# Side-chain swaps in a minibinder for a protein E-like adhesin domain

The target was a surface-adhesin protein E-like domain-containing protein from Nitrospirota, possibly just one domain of it: MITRLFVMTMLWAFGTATIAYAEWQPMGSTELFSHYVDRGSISKTDQFAKMWVLDDYKAPQRTLDGKPFFSVRTREEYDCKKEQVRTHSVIAHADHMGKGVYVWGNNYPTDPWRPISRGSLDEMYRKIACGEQ

The starting design was a 93-residue minibinder: RREARERAERRRRELKRRLEEIFEENSDVSPLFALGTVELPGLEVRIYRSAGNLNIHVDVTDPESDDSDEEIEEEIEEFLDELRELFRERREE

A model of the two together, with the target as the first chain:
Amino acid sequence: MITRLFVMTMLWAFGTATIAYAEWQPMGSTELFSHYVDRGSISKTDQFAKMWVLDDYKAPQRTLDGKPFFSVRTREEYDCKKEQVRTHSVIAHADHMGKGVYVWGNNYPTDPWRPISRGSLDEMYRKIACGEQ
Amino acid sequence: RREARERAERRRRELKRRLEEIFEENSDVSPLFALGTVELPGLEVRIYRSAGNLNIHVDVTDPESDDSDEEIEEEIEEFLDELRELFRERREE
Repeated sequence: MITRLFVMTMLWAFGTATIAYAEWQPMGSTELFSHYVDRGSISKTDQFAKMWVLDDYKAPQRTLDGKPFFSVRTREEYDCKKEQVRTHSVIAHADHMGKGVYVWGNNYPTDPWRPISRGSLDEMYRKIACGEQ
Repeated sequence: RREARERAERRRRELKRRLEEIFEENSDVSPLFALGTVELPGLEVRIYRSAGNLNIHVDVTDPESDDSDEEIEEEIEEFLDELRELFRERREE
């Protein structure tokens, strides 16, 4: 909602500033959706790194019970020593770029690890979250 | 009791396989539809997309249930038919 003149001035003075809100960095797109990461959300503990990522859809998506949404934020956890990923939170939003009302969400505290395929977005995200890019 | 757990696990694997088939058959309209959590008798289905990947998880929530196979399969078929219908409607848009 609010654009802060104070924040814009600080960005100029300090280059790229990390603010309290997500700063979505584009990571590419397909015909169906665009991908983003929030580098400011990276949290490392031991060999594991967590990061929020976003898929922003070009056409409205629907939940199984028919509710429309345009974007999904997920909190991913990467294993920096093994090529594995798991998801801890999924939140669907009614508008683009994680905006608008909450539509649907779930938490997965014990989601199983999934292998990361070579050349996948998850491989790129793991390198970012683990400080390799 | 062991037999009940084995039946539950077979149902879990079979449902996951059937879901994967439905989403693969409709990959041309995906990801226009791919999110939700559904509770079925003794099972929970979670479907979400992350980093462009479709994730389908089926978990056993009642491994020692005595529910009849016929009753559980009927509920599963209703869910799968509803899902197929949603994809069919998407193709017509």

The site was mostly a face of the target's β-sheet, bordered by loops and a helix. The binder's loop at positions 31 to 33 lay against target Leu32, Phe33 and Gln61. Its second strand ran past target Thr74, Glu76, Val90 and Tyr108, and the following loop reached Asp55, Leu121 and Tyr125.

The structures and binding effects described here all came from models, so experiments might show something different. Each step was compared with the parent sequence, meaning the best design up to that point, and every swap was made in the binder.

## Step 1: Ala51Lys

Predicted binding was stronger with Ala51Lys, in the loop after the binder's second strand. Alanine had touched target Leu121 and Tyr125 and made a backbone hydrogen bond to target Asp55. Lysine kept all of this and added salt bridges to target Glu76 and Asp122.

Lysine seemed well suited to this spot, with a hydrocarbon stem for the greasy residues and a positive tip for the acids. That apparently outweighed losses elsewhere, including hydrogen bonds from binder Asn53 and Asn55. Lys51 joined the parent sequence.

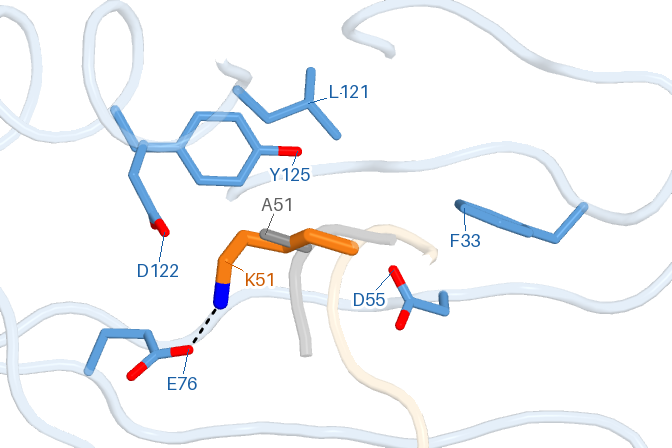
Ala51Lys near target Asp55, Glu76, Leu121, Asp122 and Tyr125, with the old side chain gray, the new one orange and target residues blue. These views use one predicted model apiece and draw its polar contacts as dashes; the description keeps to bonds found in a majority of the models.

## Step 2: Tyr48Asp/Arg49Met

Tyr48Asp/Arg49Met, both in the second strand, scored below the parent sequence. Tyrosine had rested against target Val90, Trp104 and Tyr108. Aspartate still reached them and hydrogen-bonded to Tyr108, but a small charged group is probably a poor substitute for a ring on such a hydrophobic patch.

Arg49 had grazed target Asp55, Tyr57 and Val72, while methionine grazed only Val72. Binder Leu35 and Ser50 also lost hydrogen bonds. Either swap could have been responsible, and neither was kept.

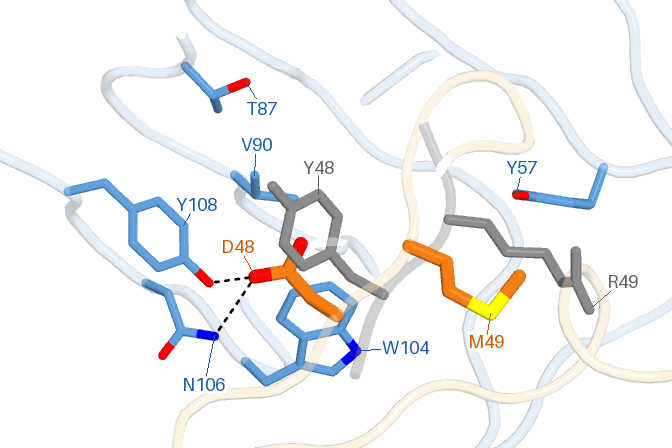
Tyr48Asp/Arg49Met with target Tyr57, Val90, Trp104 and Tyr108.

## Step 3: Leu35Val/Ser50Ile

The pair Leu35Val/Ser50Ile was computed to be unfavorable. In the first strand, Leu35 had touched target Phe69 and Trp104 and shared a backbone hydrogen bond with Leu64. The shorter valine lay against target Thr63 and Leu64 instead.

In the second strand, isoleucine met target Thr74 and Val90 but could not replace serine's hydrogen bond to Glu76. The binder shifted, and its Tyr48 came away from Val90. The new hydrophobic contacts apparently did not make up for these losses, so the parent sequence stayed.

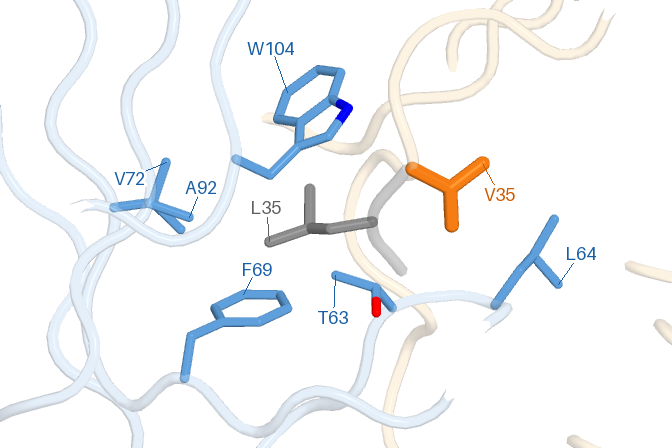
Leu35Val among target Thr63, Leu64, Phe69 and Trp104.

## Step 4: Ser50Tyr/Arg90Glu

With Ser50Tyr/Arg90Glu, predicted binding was much weaker, and the binder could not be placed reliably. Arg90, in the binder's second helix, had been near target Arg62, so reversing its charge might have relieved repulsion. Tyrosine, however, put a large ring where a small serine had hydrogen-bonded to target Glu76. Crowding was a plausible cause, though the pairing left it unproven. Both swaps were dropped.

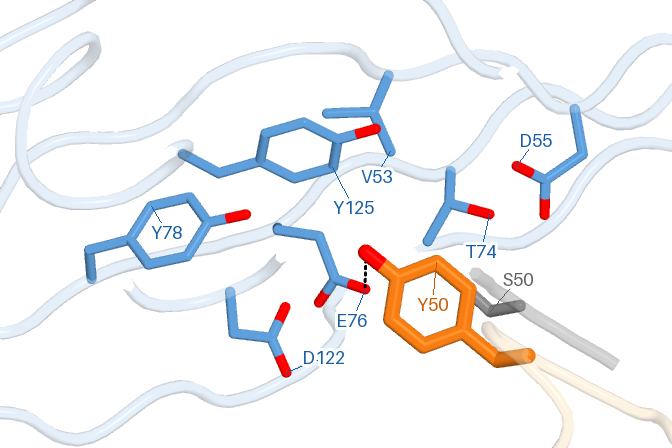
Ser50Tyr beside target Asp55, Thr74, Glu76 and Tyr78.

## Step 5: His57Glu/Thr61Lys

His57Glu/Thr61Lys scored above the parent sequence. Histidine, in the binder's third strand, had only brushed target Asp111. Glutamate settled against target Tyr108 and hydrogen-bonded to it, a natural pairing of carboxylate and hydroxyl. Loop position 61 had no lasting target contact with either residue.

Elsewhere, binder Ala34 gained a backbone hydrogen bond to target Gln61, and binder Leu32 met target Leu32. Binder Leu35 lost its hold on target Leu64, Phe69 and Trp104. Glu57 offered the more visible explanation, but the swaps were not separated, and both were carried forward.

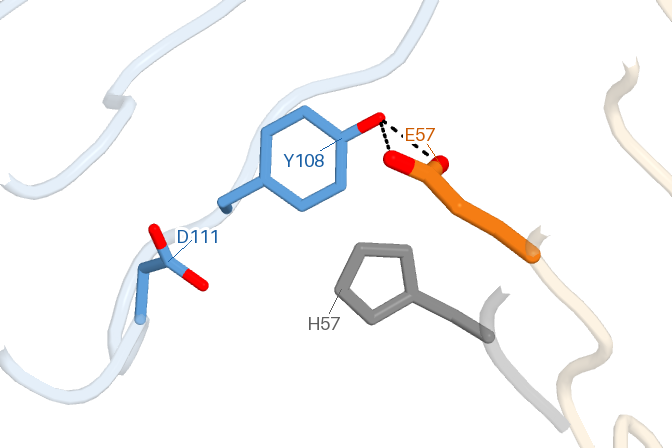
His57Glu next to target Tyr108 and Asp111.

## Step 6: Arg46Gln/Tyr48Ile

Changing the second strand with Arg46Gln/Tyr48Ile was computed to be strongly unfavorable and left the binding position uncertain. Arg46 had touched target Asn106 and hydrogen-bonded to Tyr108, while Tyr48 had covered target Val90 and Trp104. Glutamine is shorter than arginine and uncharged, and isoleucine lacks tyrosine's broad ring, so either might have loosened this side of the interface. Neither was retained.

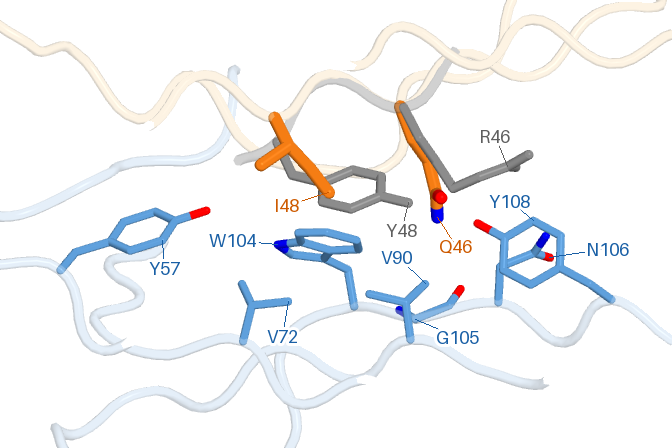
Arg46Gln/Tyr48Ile laid onto the earlier design's pose, with target Val90, Trp104, Asn106 and Tyr108.

## Step 7: Leu32Asp

Leu32Asp scored far below the parent sequence, with no dependable arrangement of the two chains. This loop leucine had nestled against target Leu32 and Ala59 while its backbone hydrogen-bonded to Gln61. Putting a charge beside those nonpolar residues may have been costly in this particular sequence, but there was no trustworthy structure to check. The leucine stayed.

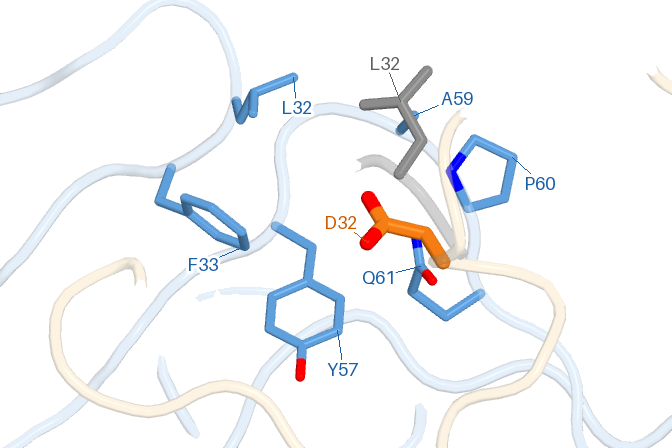
Leu32Asp overlaid on the earlier design's pose, near target Leu32, Phe33, Ala59 and Gln61.

## Step 8: Leu15Phe

Predicted binding was weaker after Leu15Phe, in the binder's first helix. Neither side chain made steady contact with the target, and the one interface change was that binder Leu35 gained contact with target Leu64. The contacts did not explain the decline, and the swap was set aside.

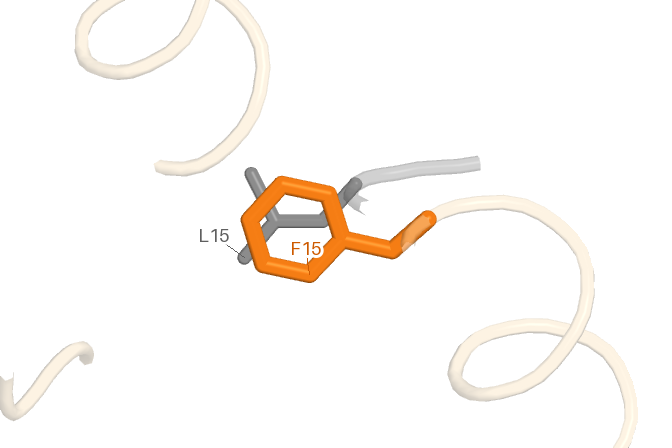
Leu15Phe, with no target residue close enough to be drawn.

## Step 9: Leu15Phe/Leu32Asp

Together, Leu15Phe/Leu32Asp were computed to be favorable, although each had been unfavorable alone in the same parent sequence. Asp32 kept the backbone hydrogen bond to target Gln61 and the contact with target Leu32, while trading Ala59 for Phe33. Phe15 remained off the interface, and binder Leu35 again met target Leu64.

The contacts did not reveal why the swaps needed each other. Perhaps the larger residue in the helix subtly changed how the loop was presented. Position 32 evidently did not have to be hydrophobic, and the single swaps had been a poor guide to their combination. Both entered the parent sequence.

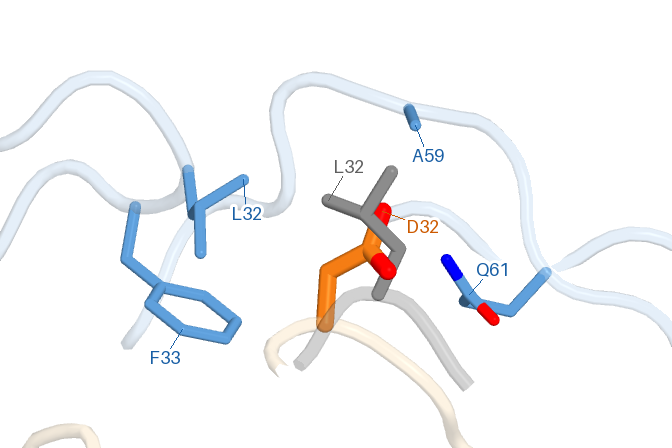
Leu32Asp with target Leu32, Phe33, Ala59 and Gln61.

## Step 10: Asp67Ala

Asp67Ala made predicted binding far weaker, and no reliable complex emerged. This loop aspartate had no persistent contact with the target, so the interface gave no explanation. Aspartates often steady loops by hydrogen-bonding to nearby backbone, which could have been its role here. It was left in place.

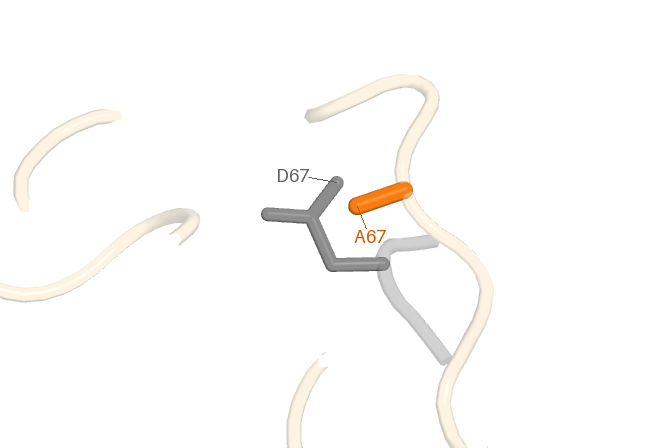
Asp67Ala, without any target residue in drawing range.

## Step 11: Asp32Lys/Leu35Pro

The double swap Asp32Lys/Leu35Pro scored well below the parent sequence. Lys32 only skimmed target Gln61, giving up aspartate's backbone hydrogen bond and its contacts with target Leu32 and Phe33. Pro35 made glancing contact with target Arg62, Thr63 and Leu64, where leucine had sat firmly against the last two.

Binder Ala34 also let go of target Gln61, and binder Arg49 left target Tyr57. Proline has no backbone NH and fits poorly in most strands, so it may have distorted the segment, though lysine could have contributed too. The pair was discarded.

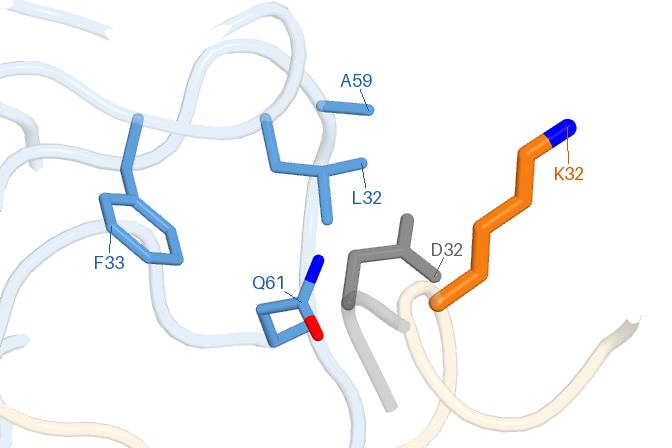
Asp32Lys beside target Leu32, Phe33, Ala59 and Gln61.

## Step 12: Glu57Lys

Reversing a charge with Glu57Lys was computed to be very unfavorable. Lysine still touched target Tyr108 and formed a salt bridge with Asp111, but it lost the hydrogen bond to Tyr108 and brought its positive charge near target Arg114.

The binder moved, gaining contacts with target Trp104 and Tyr108 while its Asp32 lost target Leu32 and its Ala34 lost Gln61. A new salt bridge was therefore no guarantee of improvement. The results with histidine, glutamate and lysine were consistent with a preference for an acid here, and Glu57 remained.

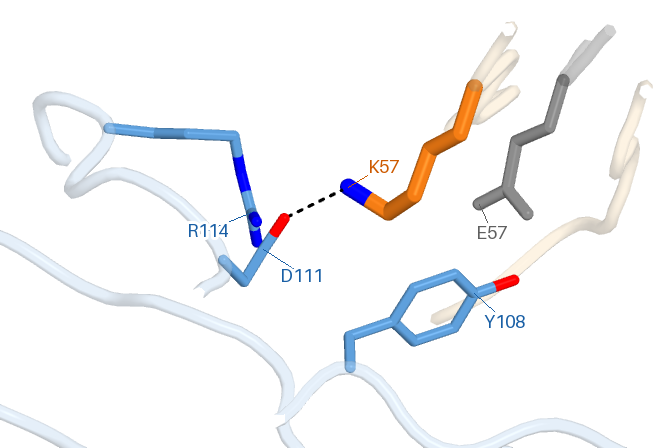
Glu57Lys near target Tyr108, Asp111 and Arg114.

## Step 13: Tyr48Met/Ser50His

Predicted binding became much weaker with Tyr48Met/Ser50His, and the model could not settle on a placement. Methionine removed the ring that had lain on target Val90 and Trp104. Histidine added bulk where serine had lightly touched target Asp55, Thr74 and Glu76. This fitted the earlier losses at both positions, without showing which mattered more. The parent sequence was unchanged.

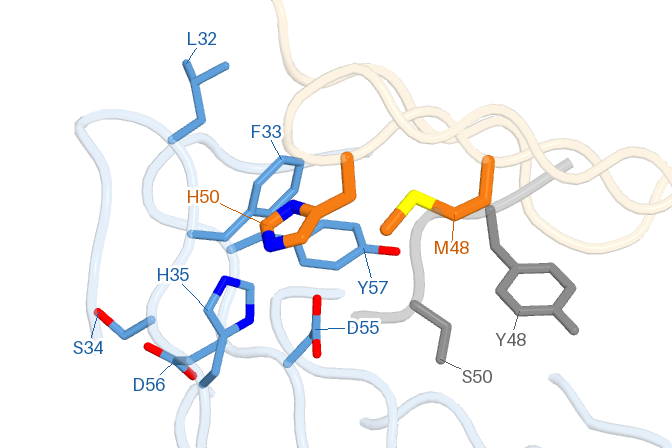
Tyr48Met/Ser50His laid onto the earlier design's pose, with target Phe33, His35, Asp55 and Tyr57.

## Step 14: Glu24Asp/Asp67Ala

Glu24Asp/Asp67Ala scored far below the parent sequence and gave no credible docking. Neither Glu24, in the first helix, nor Asp67 had held on to the target. Asp67Ala had been enough for such a drop by itself, so this showed only that shortening Glu24 did not rescue it. Neither swap was adopted.

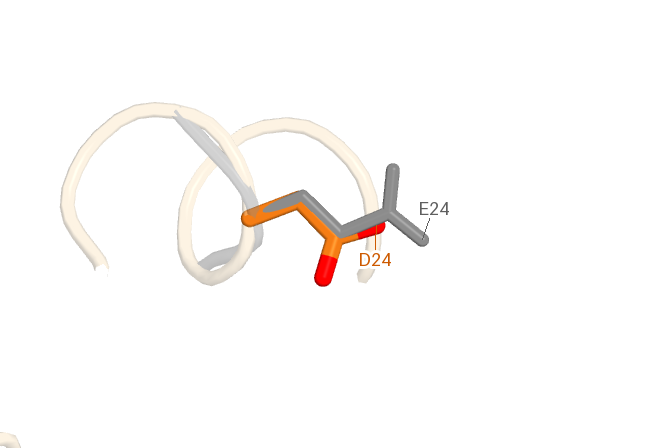
Glu24Asp on the earlier design's pose, with no target residue near enough to show.

## Step 15: Gly42Glu

The loop swap Gly42Glu was computed to be highly unfavorable, leaving the binder's location in doubt. Gly42 had no stable target contact to lose. Glycine can adopt backbone angles that strain other residues, so the turn leading into the second strand may have depended on it. The glycine was kept.

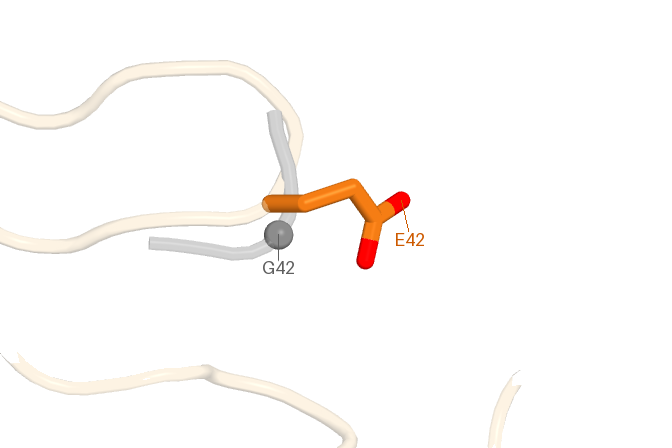
Gly42Glu on the earlier design's pose, too far from the target for any of its residues to appear.

## Step 16: Glu24Asp/Ser27Gly

For Glu24Asp/Ser27Gly, predicted binding was far weaker and the complex was poorly defined. Neither original residue had made steady contact with the target. Aspartate supports helices less well than glutamate, and glycine makes loops more flexible, so the stretch leading to the binder's 31 to 35 segment may have loosened. These swaps were not carried forward.

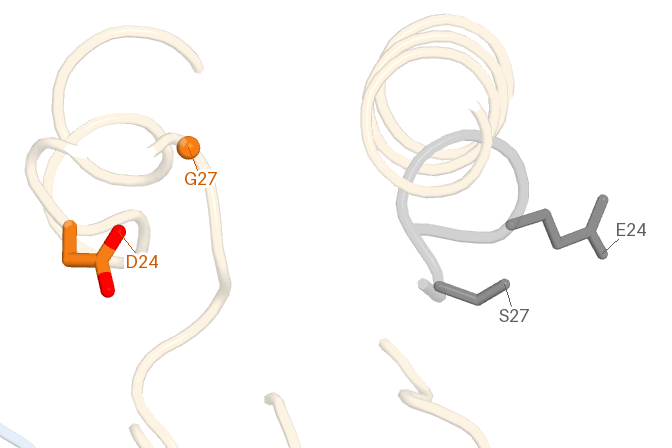
Glu24Asp/Ser27Gly placed on the earlier design's pose, with no target residues close enough to draw.

## Step 17: Gly42Glu/Asp67Ala

Combining Gly42Glu/Asp67Ala also scored far below the parent sequence, again without a convincing bound structure. Both loop positions lacked steady target contacts, and each swap had been very unfavorable alone. Unlike the pair in step 9, these did not compensate for each other, and the parent sequence stood.

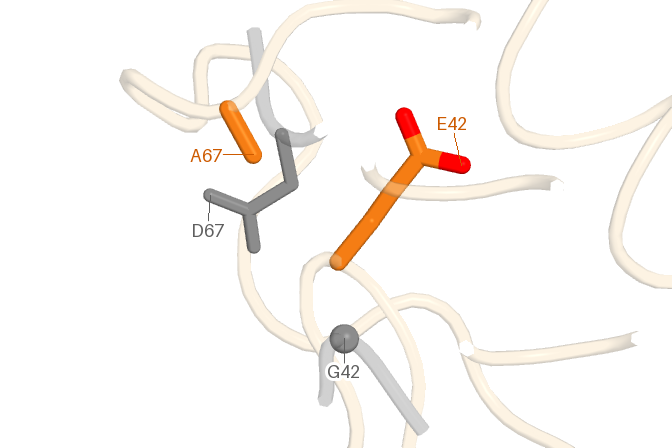
Gly42Glu/Asp67Ala, with no target residue within drawing distance.

## The resulting design

The best design came from step 9 and carried Leu15Phe/Leu32Asp/Ala51Lys/His57Glu/Thr61Lys. Its predicted binding was far stronger than that of the starting design, and its interface was modelled with confidence.

Its sequence was: RREARERAERRRREFKRRLEEIFEENSDVSPDFALGTVELPGLEVRIYRSKGNLNIEVDVKDPESDDSDEEIEEEIEEFLDELRELFRERREE

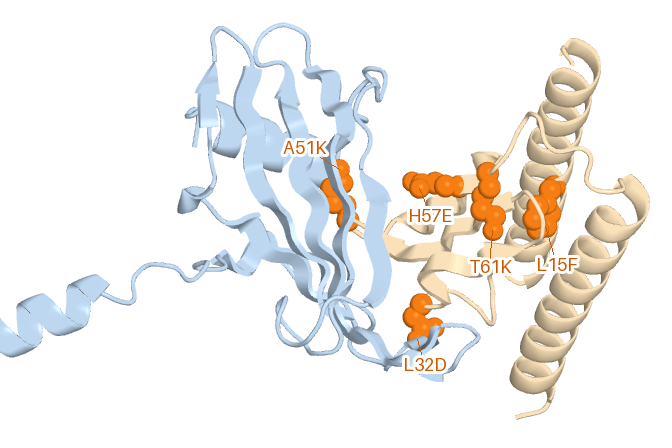
The whole final complex, with the target pale blue, the binder pale orange and side chains that differ from the start shown as orange spheres.

## What this target wants from a binder

The predictions favored a long, positive side chain at binder position 51, lying along target Leu121 and Tyr125 and pairing with Glu76 and Asp122. At position 57 they favored glutamate, hydrogen-bonded to target Tyr108. They also appeared to prefer an aromatic ring at 48 over target Val90 and Trp104, a small polar residue at 50, and arginines at 46 and 49 against target Asn106 and Tyr57, respectively. Those four positions were only changed in paired swaps, so the evidence was less direct.

At the other edge, the favored design used the backbones of binder Asp32 and Ala34 to hold target Gln61, while binder Leu35, Val38 and Phe79 supplied hydrophobic contact with target Leu64. Aspartate at 32 was favored only alongside Phe15.

The predictions argued against lysine at 57 and, more tentatively, against bulk at 50, loss of the ring at 48 and proline at 35. They also favored leaving binder Gly42 and Asp67 alone, even though neither made steady contact with the target.